# Mutating a nanobody against a Cytophagales addiction module component

A tryptophan, set on a helix among many acidic residues, is the most distinctive feature of this site on the target, an addiction module component from Cytophagales. The binder is a nanobody, numbered sequentially along its chain rather than by an antibody scheme. All structures here are modelled, and every effect on binding is a prediction, not a measurement.

Target sequence: MSAEKMEQALINAKDKLTKLNIEEQLVSEIEWCLGSYTHDHNPAGLYEKGEQAKTALESYKKDNPRKVSKKLLDDLSKALKAQ

Starting nanobody: EVQLVESGGGLVQPGGSLRLSCAASGFTFDEYFMYWVRQAPGKGLEWVATISRDGDRKYYVDSVKGRFTISRDNAKKSLYLQMNSLRAEDTAVYYCARRNFSDRSSYSADAFFAYRGQGTLVTVSS

Predicted complex (target, then binder):
Amino acid sequence: MSAEKMEQALINAKDKLTKLNIEEQLVSEIEWCLGSYTHDHNPAGLYEKGEQAKTALESYKKDNPRKVSKKLLDDLSKALKAQ
Amino acid sequence: EVQLVESGGGLVQPGGSLRLSCAASGFTFDEYFMYWVRQAPGKGLEWVATISRDGDRKYYVDSVKGRFTISRDNAKKSLYLQMNSLRAEDTAVYYCARRNFSDRSSYSADAFFAYRGQGTLVTVSS
């Protein structure tokens, strides 16, 4: 599984968390991990943060089903599953 | 305070196997994803494997998939790497690592994996 797929899914998840104005600390950590991948080609943090983003967005969707698309969560799951 | 101690390295022939261990102390081990990273001579740190808090999710760099298995025992605060079908290019110092959340001023792998032990040397040679 290409780290590029994980990167894109994580960017989209970060953008959604930012728009929802939730998980400020997680958003900051995601930005750092994306920077590490971009600048040092280190994908390790992408997987840990991908799992955390998925959990947070799934929890939010339970109470706000229209605010988090199924596609966003499916893309995250697909990127994580190949590992 | 945080201590990680790697062991189990050695000299092995190509195709051989080794099992690395890591003893952790000074932090709540089961609250952290854990990592194996390695450094070949004259090279930078390379991420090898990641394991989730409870061990359910495991991630590997493509070059080791199918050959290496990361595992953990939270009761013993220990991390493991089973390495099979070893190749010359696997020669490196292997480190047990916890990611650094406190210093996010640098994107380098050294900063990302600042919490790591002394390493254990794996040499794969005929």
């Amino acid at each position: 599984m290409s780290a590029e797929k994980m990167e894109q899914a994580l960017i989209n998840a970060k953008d959604k968390l930012t728009k929802l104005n939730i998980e400020e600390q997680l958003v900051s950590e995601i930005e750092w991990c994306l920077g590490s991948y971009t600048h040092d080609h280190n994908p390790a943090g992408l997987y840990e943060k991908g799992e955390q983003a998925k959990t947070a967005l799934e929890s939010y969707k339970k109470d706000n089903p229209r605010k988090v698309s199924k596609k966003l969560l499916d893309d995250l799951s697909k990127a994580l599953k190949a590992q | 305070e945080v201590q990680l101690v790697e062991s189990g390295g050695g000299l092995v022939q190509p195709g051989g196997s080794l099992r690395l261990s890591c003893a952790a102390s000074g932090f709540t081990f089961d609250e952290y994803f854990m990592y194996w990273v390695r450094q070949a001579p004259g090279k930078g740190l390379e991420w090898v494997a990641t394991i989730s808090r409870d061990g359910d999710r495991k991630y590997y760099v493509d070059s080791v998939k199918g050959r290496f298995t990361i595992s953990r025992d939270n009761a013993k605060k220990s991390l493991y790497l089973q390495m099979n079908s070893l190749r010359a290019e696997d020669t490196a110092v292997y480190y047990c690592a916890r990611r650094n959340f406190s210093d996010r001023s640098s994107y380098s792998a050294d900063a990302f994996f600042a919490y790591r032990g002394q390493g254990t040397l794996v040499t794969v040679s005929s």

Initially, the nanobody's CDR3 loop surrounds that tryptophan, target W32, while CDR1, CDR2 and framework residue W47 meet the target helix spanning P43 to E51. Each trial mutates the parent, meaning the best nanobody so far.

## Trial 1: A109I

What does A109I do to affinity for the target?

Result: It leaves predicted affinity about the same. This CDR3 residue hydrogen-bonds to target D40 through its backbone, which isoleucine preserves. The larger side chain adds packing against target D40 and N42, while binder Y107 stops packing against target S36. The parent stays.

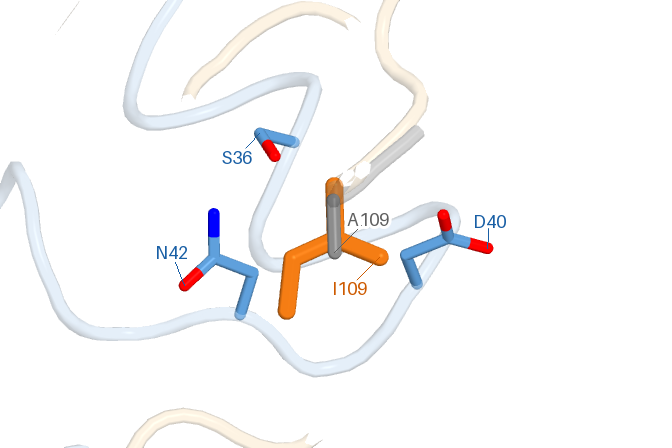
A109I near target S36, D40 and N42, with the old side chain gray, the new one orange and target residues blue. Dashes in these pictures mark polar contacts in a single prediction; some don't hold up in repeat predictions, and the text doesn't count them.

## Trial 2: F33Y/Y59W

Does F33Y/Y59W compromise binding?

Result: No, predicted binding is intact. In CDR1, Y33 still lies against target E48 and E51 and adds a hydrogen bond to E51. In CDR2, W59 trades a bond to E51 for one to the target's L80 backbone, and loses packing on L80 and Q83. Gains and losses may cancel, and neither mutation is kept.

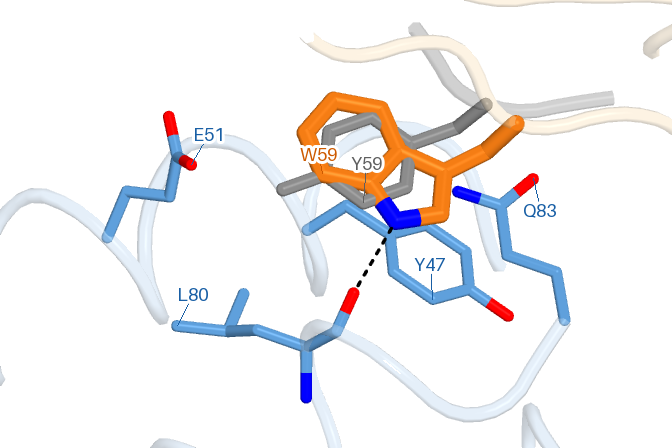
Y59W with target Y47, E51, L80 and Q83.

## Trial 3: D103G

Where does D103G belong: stronger binder, weaker binder, or no change?

Result: Weaker binder, by prediction. D103 in CDR3 only grazes target W32, and glycine makes no lasting contact, so the contacts explain little. Glycine's flexibility may loosen the loop.

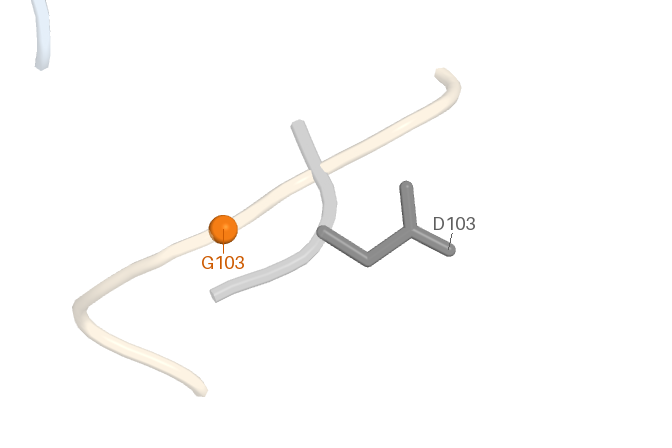
D103G, with no target residue near enough to draw.

## Trial 4: T50H/Y107K

Does binding drop in the T50H/Y107K variant?

Result: Yes, predicted binding drops sharply. In the parent, CDR2 residue T50 hardly reaches target A44, whereas CDR3 residue Y107 rests across target W32, G35, S36 and H39. The variant cannot be placed reliably on the target. Losing the tyrosine ring is a plausible cause, but so is crowding by histidine.

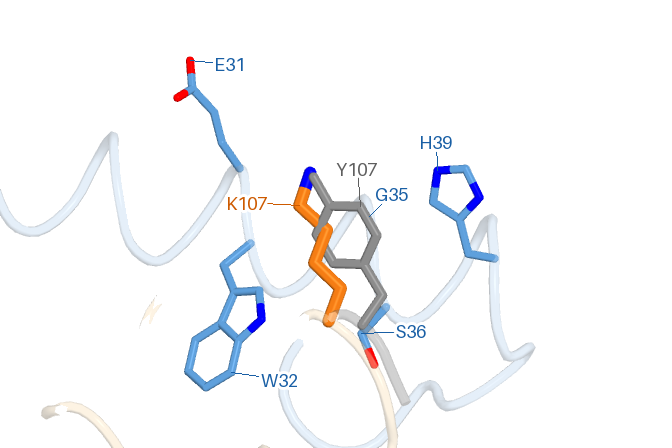
Y107K laid onto the parent's pose, with target E31, W32, G35, S36 and H39.

## Trial 5: R57S

True or false: R57S would boost affinity?

Result: True, predicted affinity goes up. In CDR2, arginine's packing and salt bridge with target E51 give way to a hydrogen bond from serine. The contacts alone do not explain the gain, though a short polar side chain may be easier to accommodate than a long, flexible one. R57S is carried forward.

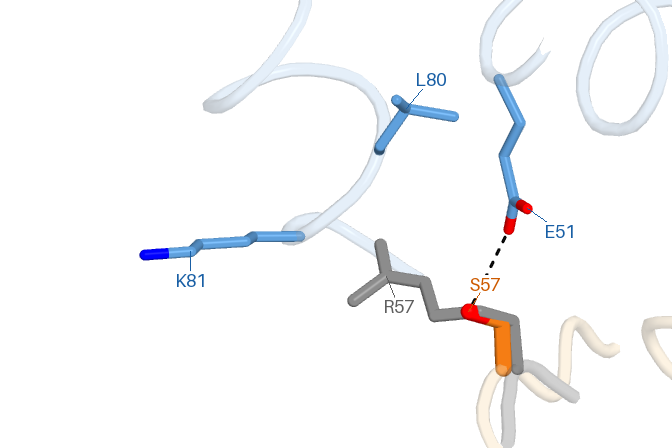
R57S with target E51, L80 and K81.

## Trial 6: S57Y/Y107S

How does S57Y/Y107S affect affinity?

Result: It greatly reduces predicted affinity. A bulky ring replaces the serine bonded to target E51, and a small side chain replaces the ring spanning target W32 to H39. No dependable binding arrangement emerges, and either mutation could be responsible.

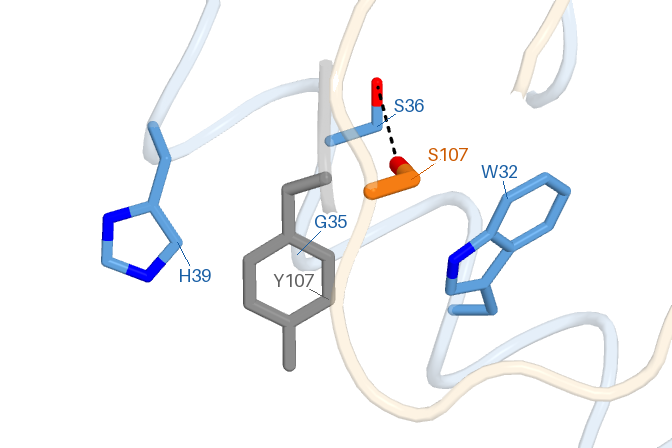
Y107S with target W32, G35, S36 and H39.

## Trial 7: R104Y/Y107H

Is binding compromised by R104Y/Y107H?

Result: Yes, modelled binding is weaker. In CDR3, Y104 still meets target W32 but lacks arginine's hydrogen bond to target S28. H107 keeps the tyrosine's contacts and adds a bond to the target's S36 backbone. Binder F101, however, comes away from target W32, C33 and K49, suggesting a wider disturbance of the loop.

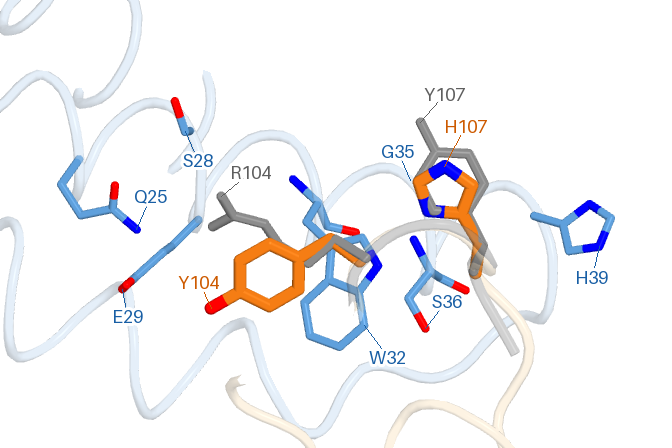
R104Y/Y107H with target S28, W32, S36, H39 and their neighbors.

## Trial 8: F101P/Y107P

Is F101P/Y107P a stronger binder, a weaker binder, or no different?

Result: A far weaker binder, as computed. The parent's F101, in CDR3, covers target E29, W32, C33 and K49, and proline holds none of them. P107 retains target G35, S36 and H39 but loses W32. Removing both rings probably costs much nonpolar packing, and prolines may also distort the loop.

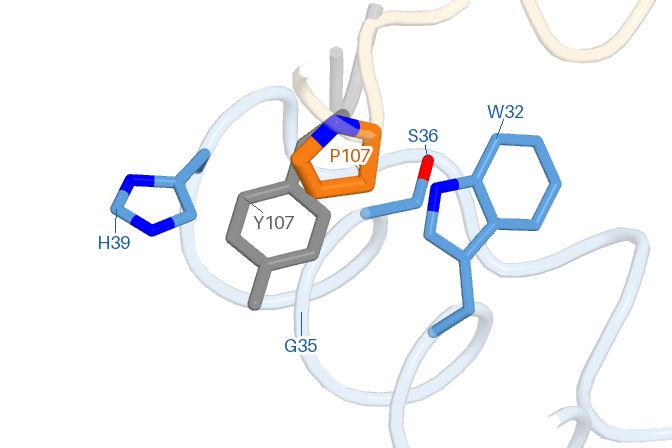
Y107P with target W32, G35, S36 and H39.

## Trial 9: F33S

Does binding to the target fall with F33S?

Result: Yes, it is predicted to fall steeply. Binder F33 lies against target E48 and E51, and with serine the complex has no trustworthy geometry. Glutamates have nonpolar stems beneath their charges, which a ring can probably cover much better than serine can.

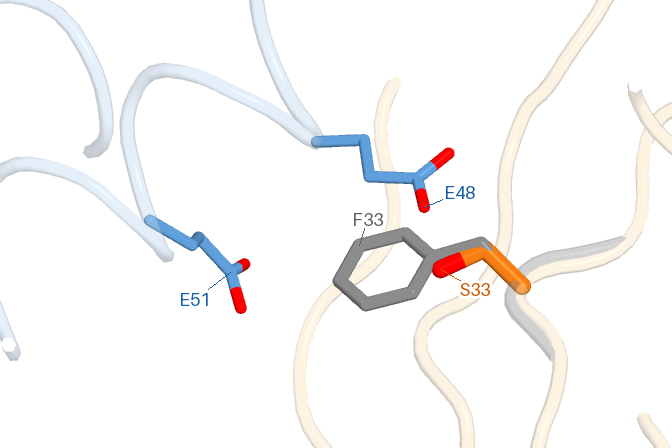
F33S laid onto the parent's pose, with target E48 and E51.

## Trial 10: S57T/R99S

True or false: S57T/R99S would raise affinity?

Result: False; predicted affinity stays about level. T57 only brushes target E51, losing serine's hydrogen bond. In CDR3, S99 exchanges a salt bridge to target E48 for a hydrogen bond and removes a positive charge near target K49. These effects may offset one another, and the parent is unchanged.

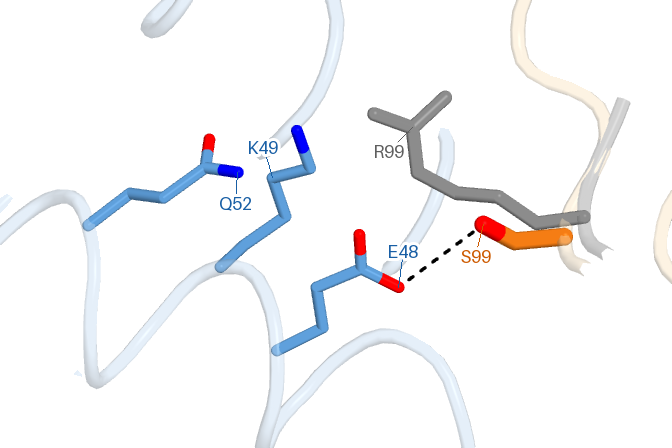
R99S with target E48, K49 and Q52.

## Trial 11: K58V/S106M

What happens to affinity with K58V/S106M?

Result: Predicted affinity is reduced. CDR2 position 58 scarcely meets target Q83 either way, and CDR3 position 106 keeps its backbone hydrogen bond to target W32. Neighboring binder Y107 loses its backbone bond to target S36, which may account for the decline, though neither mutation is isolated.

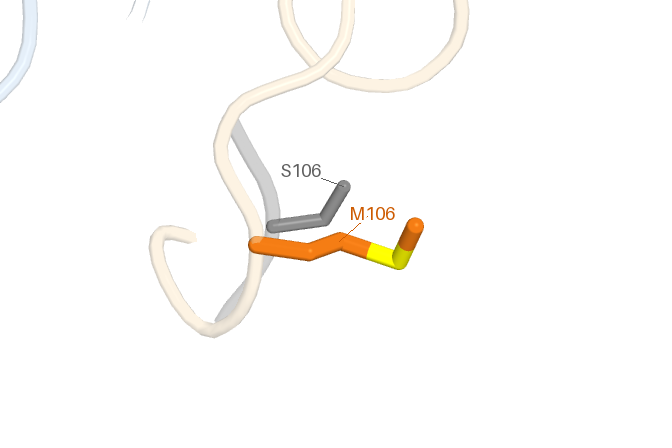
S106M, with no target residue close enough to show.

## Trial 12: F101Y

Would F101Y compromise binding?

Result: No, binding is expected to stay intact. Tyrosine gives up packing on target E29, W32, C33 and K49 and hydrogen-bonds to target E48 instead. Binder D62 gains a bond to target S2, and binder F113 reaches target N42, perhaps compensating. The parent keeps F101.

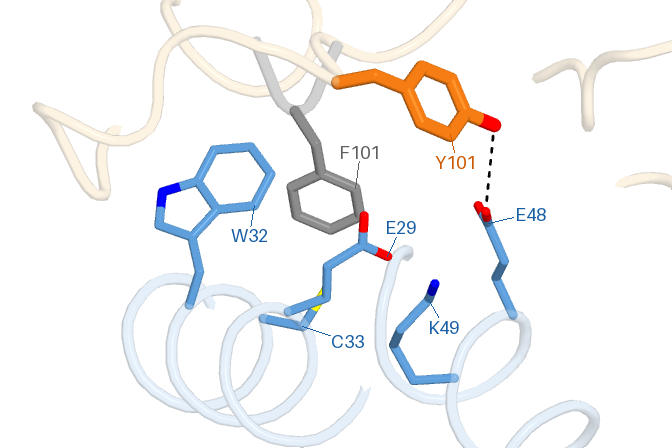
F101Y with target E29, W32, C33, E48 and K49.

## Trial 13: F113L

Which describes F113L: stronger binder, weaker binder, or no change?

Result: A much weaker binder in the prediction. F113 in CDR3 sits against target A44, which leucine hardly reaches, and binder R99 also loses its packing on target E48. The penalty is large for so modest a contact change, so the ring may also brace CDR3.

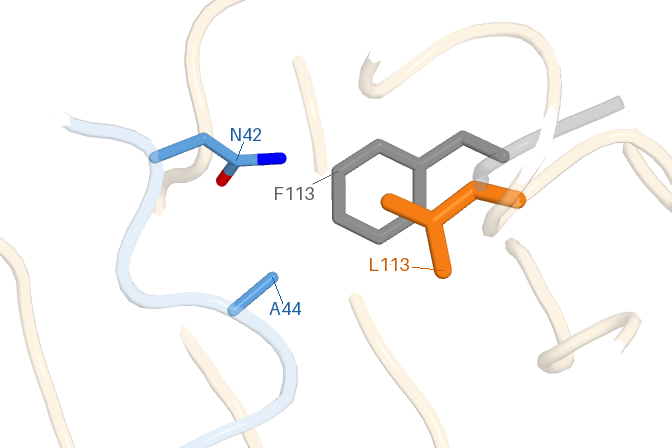
F113L with target N42 and A44.

## Trial 14: R99T/R104M

Does binding drop with R99T/R104M?

Result: No, predicted binding climbs. T99 gives up the salt bridge to target E48 but removes the like charge beside target K49. M104 loses a hydrogen bond to target S28 and lies along S28, E29 and W32. Binder F101, F112 and F113 gain packing on target E48, C33 and N42, respectively. Less repulsion and a closer fit may both contribute. The pair is carried forward alongside R57S.

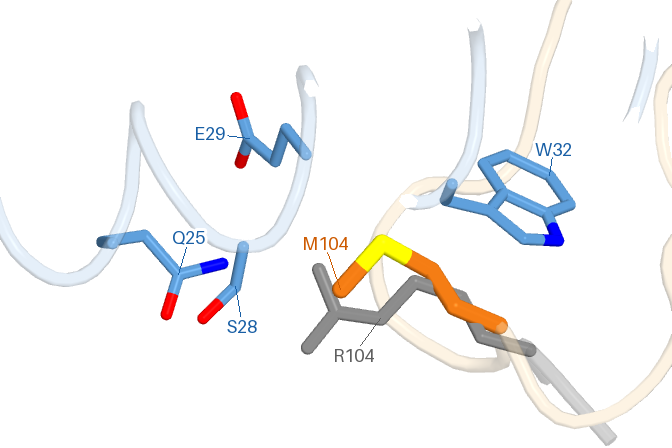
R104M with target Q25, S28, E29 and W32.

## Trial 15: F101D/Y107L

True or false: F101D/Y107L would boost affinity?

Result: False; computed affinity goes far down. D101 retains none of phenylalanine's contacts, and its charge probably suits target E29 and E48 poorly. L107 keeps the backbone bond to target S36 but no longer packs against W32 or S36. Both positions thus let go of the target's tryptophan.

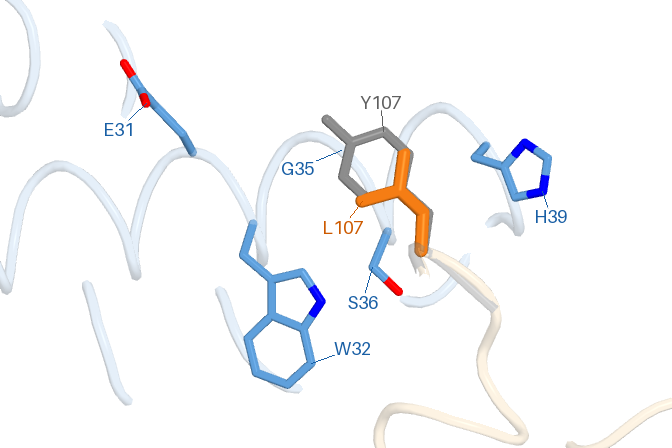
Y107L with target E31, W32, G35, S36 and H39.

## Trial 16: K58S

What does K58S do to affinity?

Result: It leaves modelled affinity essentially alone. Lysine and serine both merely skim target Q83, so this CDR2 side chain seems to contribute little. The mutation is not kept.

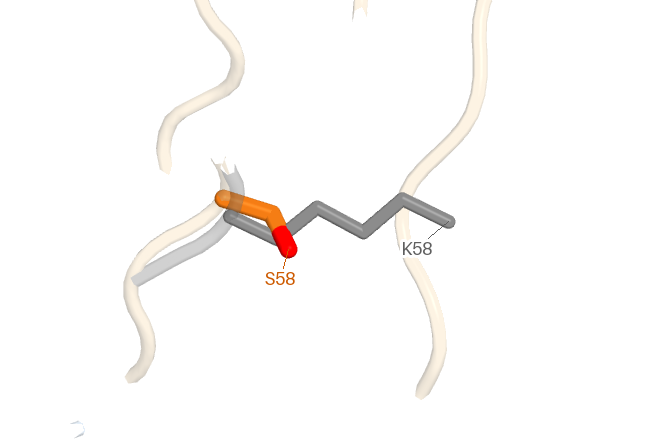
K58S, with no target residue within drawing range.

## Trial 17: F113Y

Does F113Y compromise binding?

Result: No, predicted binding is about the same. Tyrosine preserves the packing on target N42 and A44 and adds a hydrogen bond to N42, while binder F112 gains contact with A44. Set beside F113L, this suggests that the ring matters and the hydroxyl adds little. The parent keeps F113.

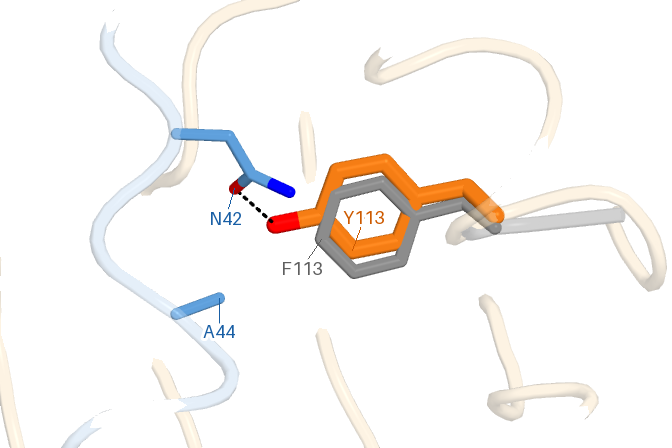
F113Y with target N42 and A44.

## Trial 18: M104G/Y107H

How does M104G/Y107H sort: stronger binder, weaker binder, or no change?

Result: A far weaker binder, by prediction. Glycine gives up methionine's packing along target S28, E29 and W32, leaving only a glancing contact with W32. H107 keeps the tyrosine's partners and adds a bond to the target's W32 backbone. The contacts point toward the missing methionine, but Y107H may share the cost.

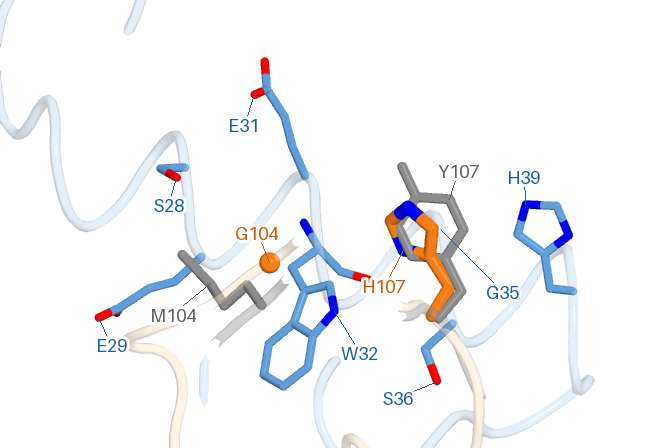
M104G/Y107H with target S28, E29, W32, H39 and their neighbors.

## Trial 19: A109D

Does binding drop in the A109D variant?

Result: Yes, predicted binding drops. Aspartate keeps the backbone bond to target D40 and even adds a hydrogen bond to target N42. It also places a negative charge beside D40, and the repulsion probably outweighs the new bond. The uncharged isoleucine tolerated earlier fits that reading.

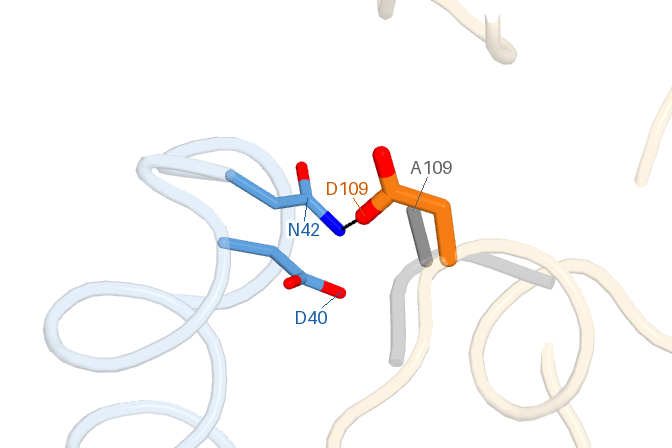
A109D with target D40 and N42.

## The final design: R57S/R99T/R104M

The best variant in the series carries R57S/R99T/R104M. Its predicted binding is far better than the starting nanobody's, and its interface is modelled with confidence.

Final nanobody: EVQLVESGGGLVQPGGSLRLSCAASGFTFDEYFMYWVRQAPGKGLEWVATISRDGDSKYYVDSVKGRFTISRDNAKKSLYLQMNSLRAEDTAVYYCARTNFSDMSSYSADAFFAYRGQGTLVTVSS

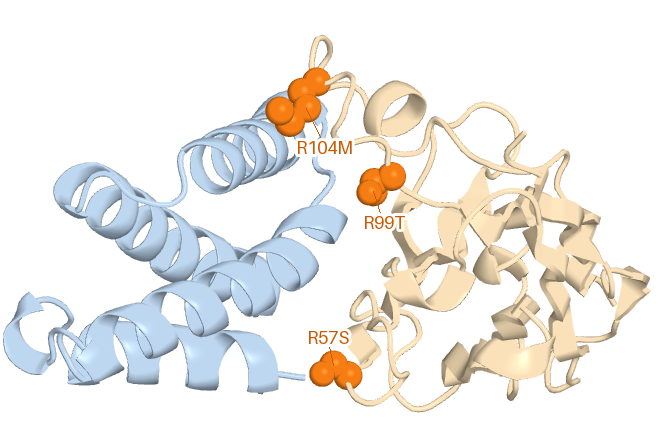
The final complex, with the target pale blue, the binder pale orange and side chains that differ from the start as orange spheres.

## What does this target want from a binder?

The predictions favor aromatic packing, even on this acidic surface. The clearest cases are binder F33, against target E48 and E51, and binder F113, against target N42 and A44. Tyrosine appears acceptable at both, whereas serine at 33 or leucine at 113 is very costly. Binder Y35, W47, Y59 and F112 supply further aromatic contacts, though none is tested alone.

Around target W32, the favored binder has F101, M104 and Y107, with tyrosine also tolerated at 101. Every variant lacking Y107 fares worse, but each carries a second mutation, so its importance remains an inference. Backbone hydrogen bonds from binder positions 106, 107 and 109 look worth preserving.

Salt bridges to the target's glutamates appear dispensable. The predictions prefer serine to arginine at binder position 57, and the uncharged pair T99 and M104 to two arginines. They argue against an acid at 109 beside target D40, glycine at 103, and combinations that strip packing from target W32.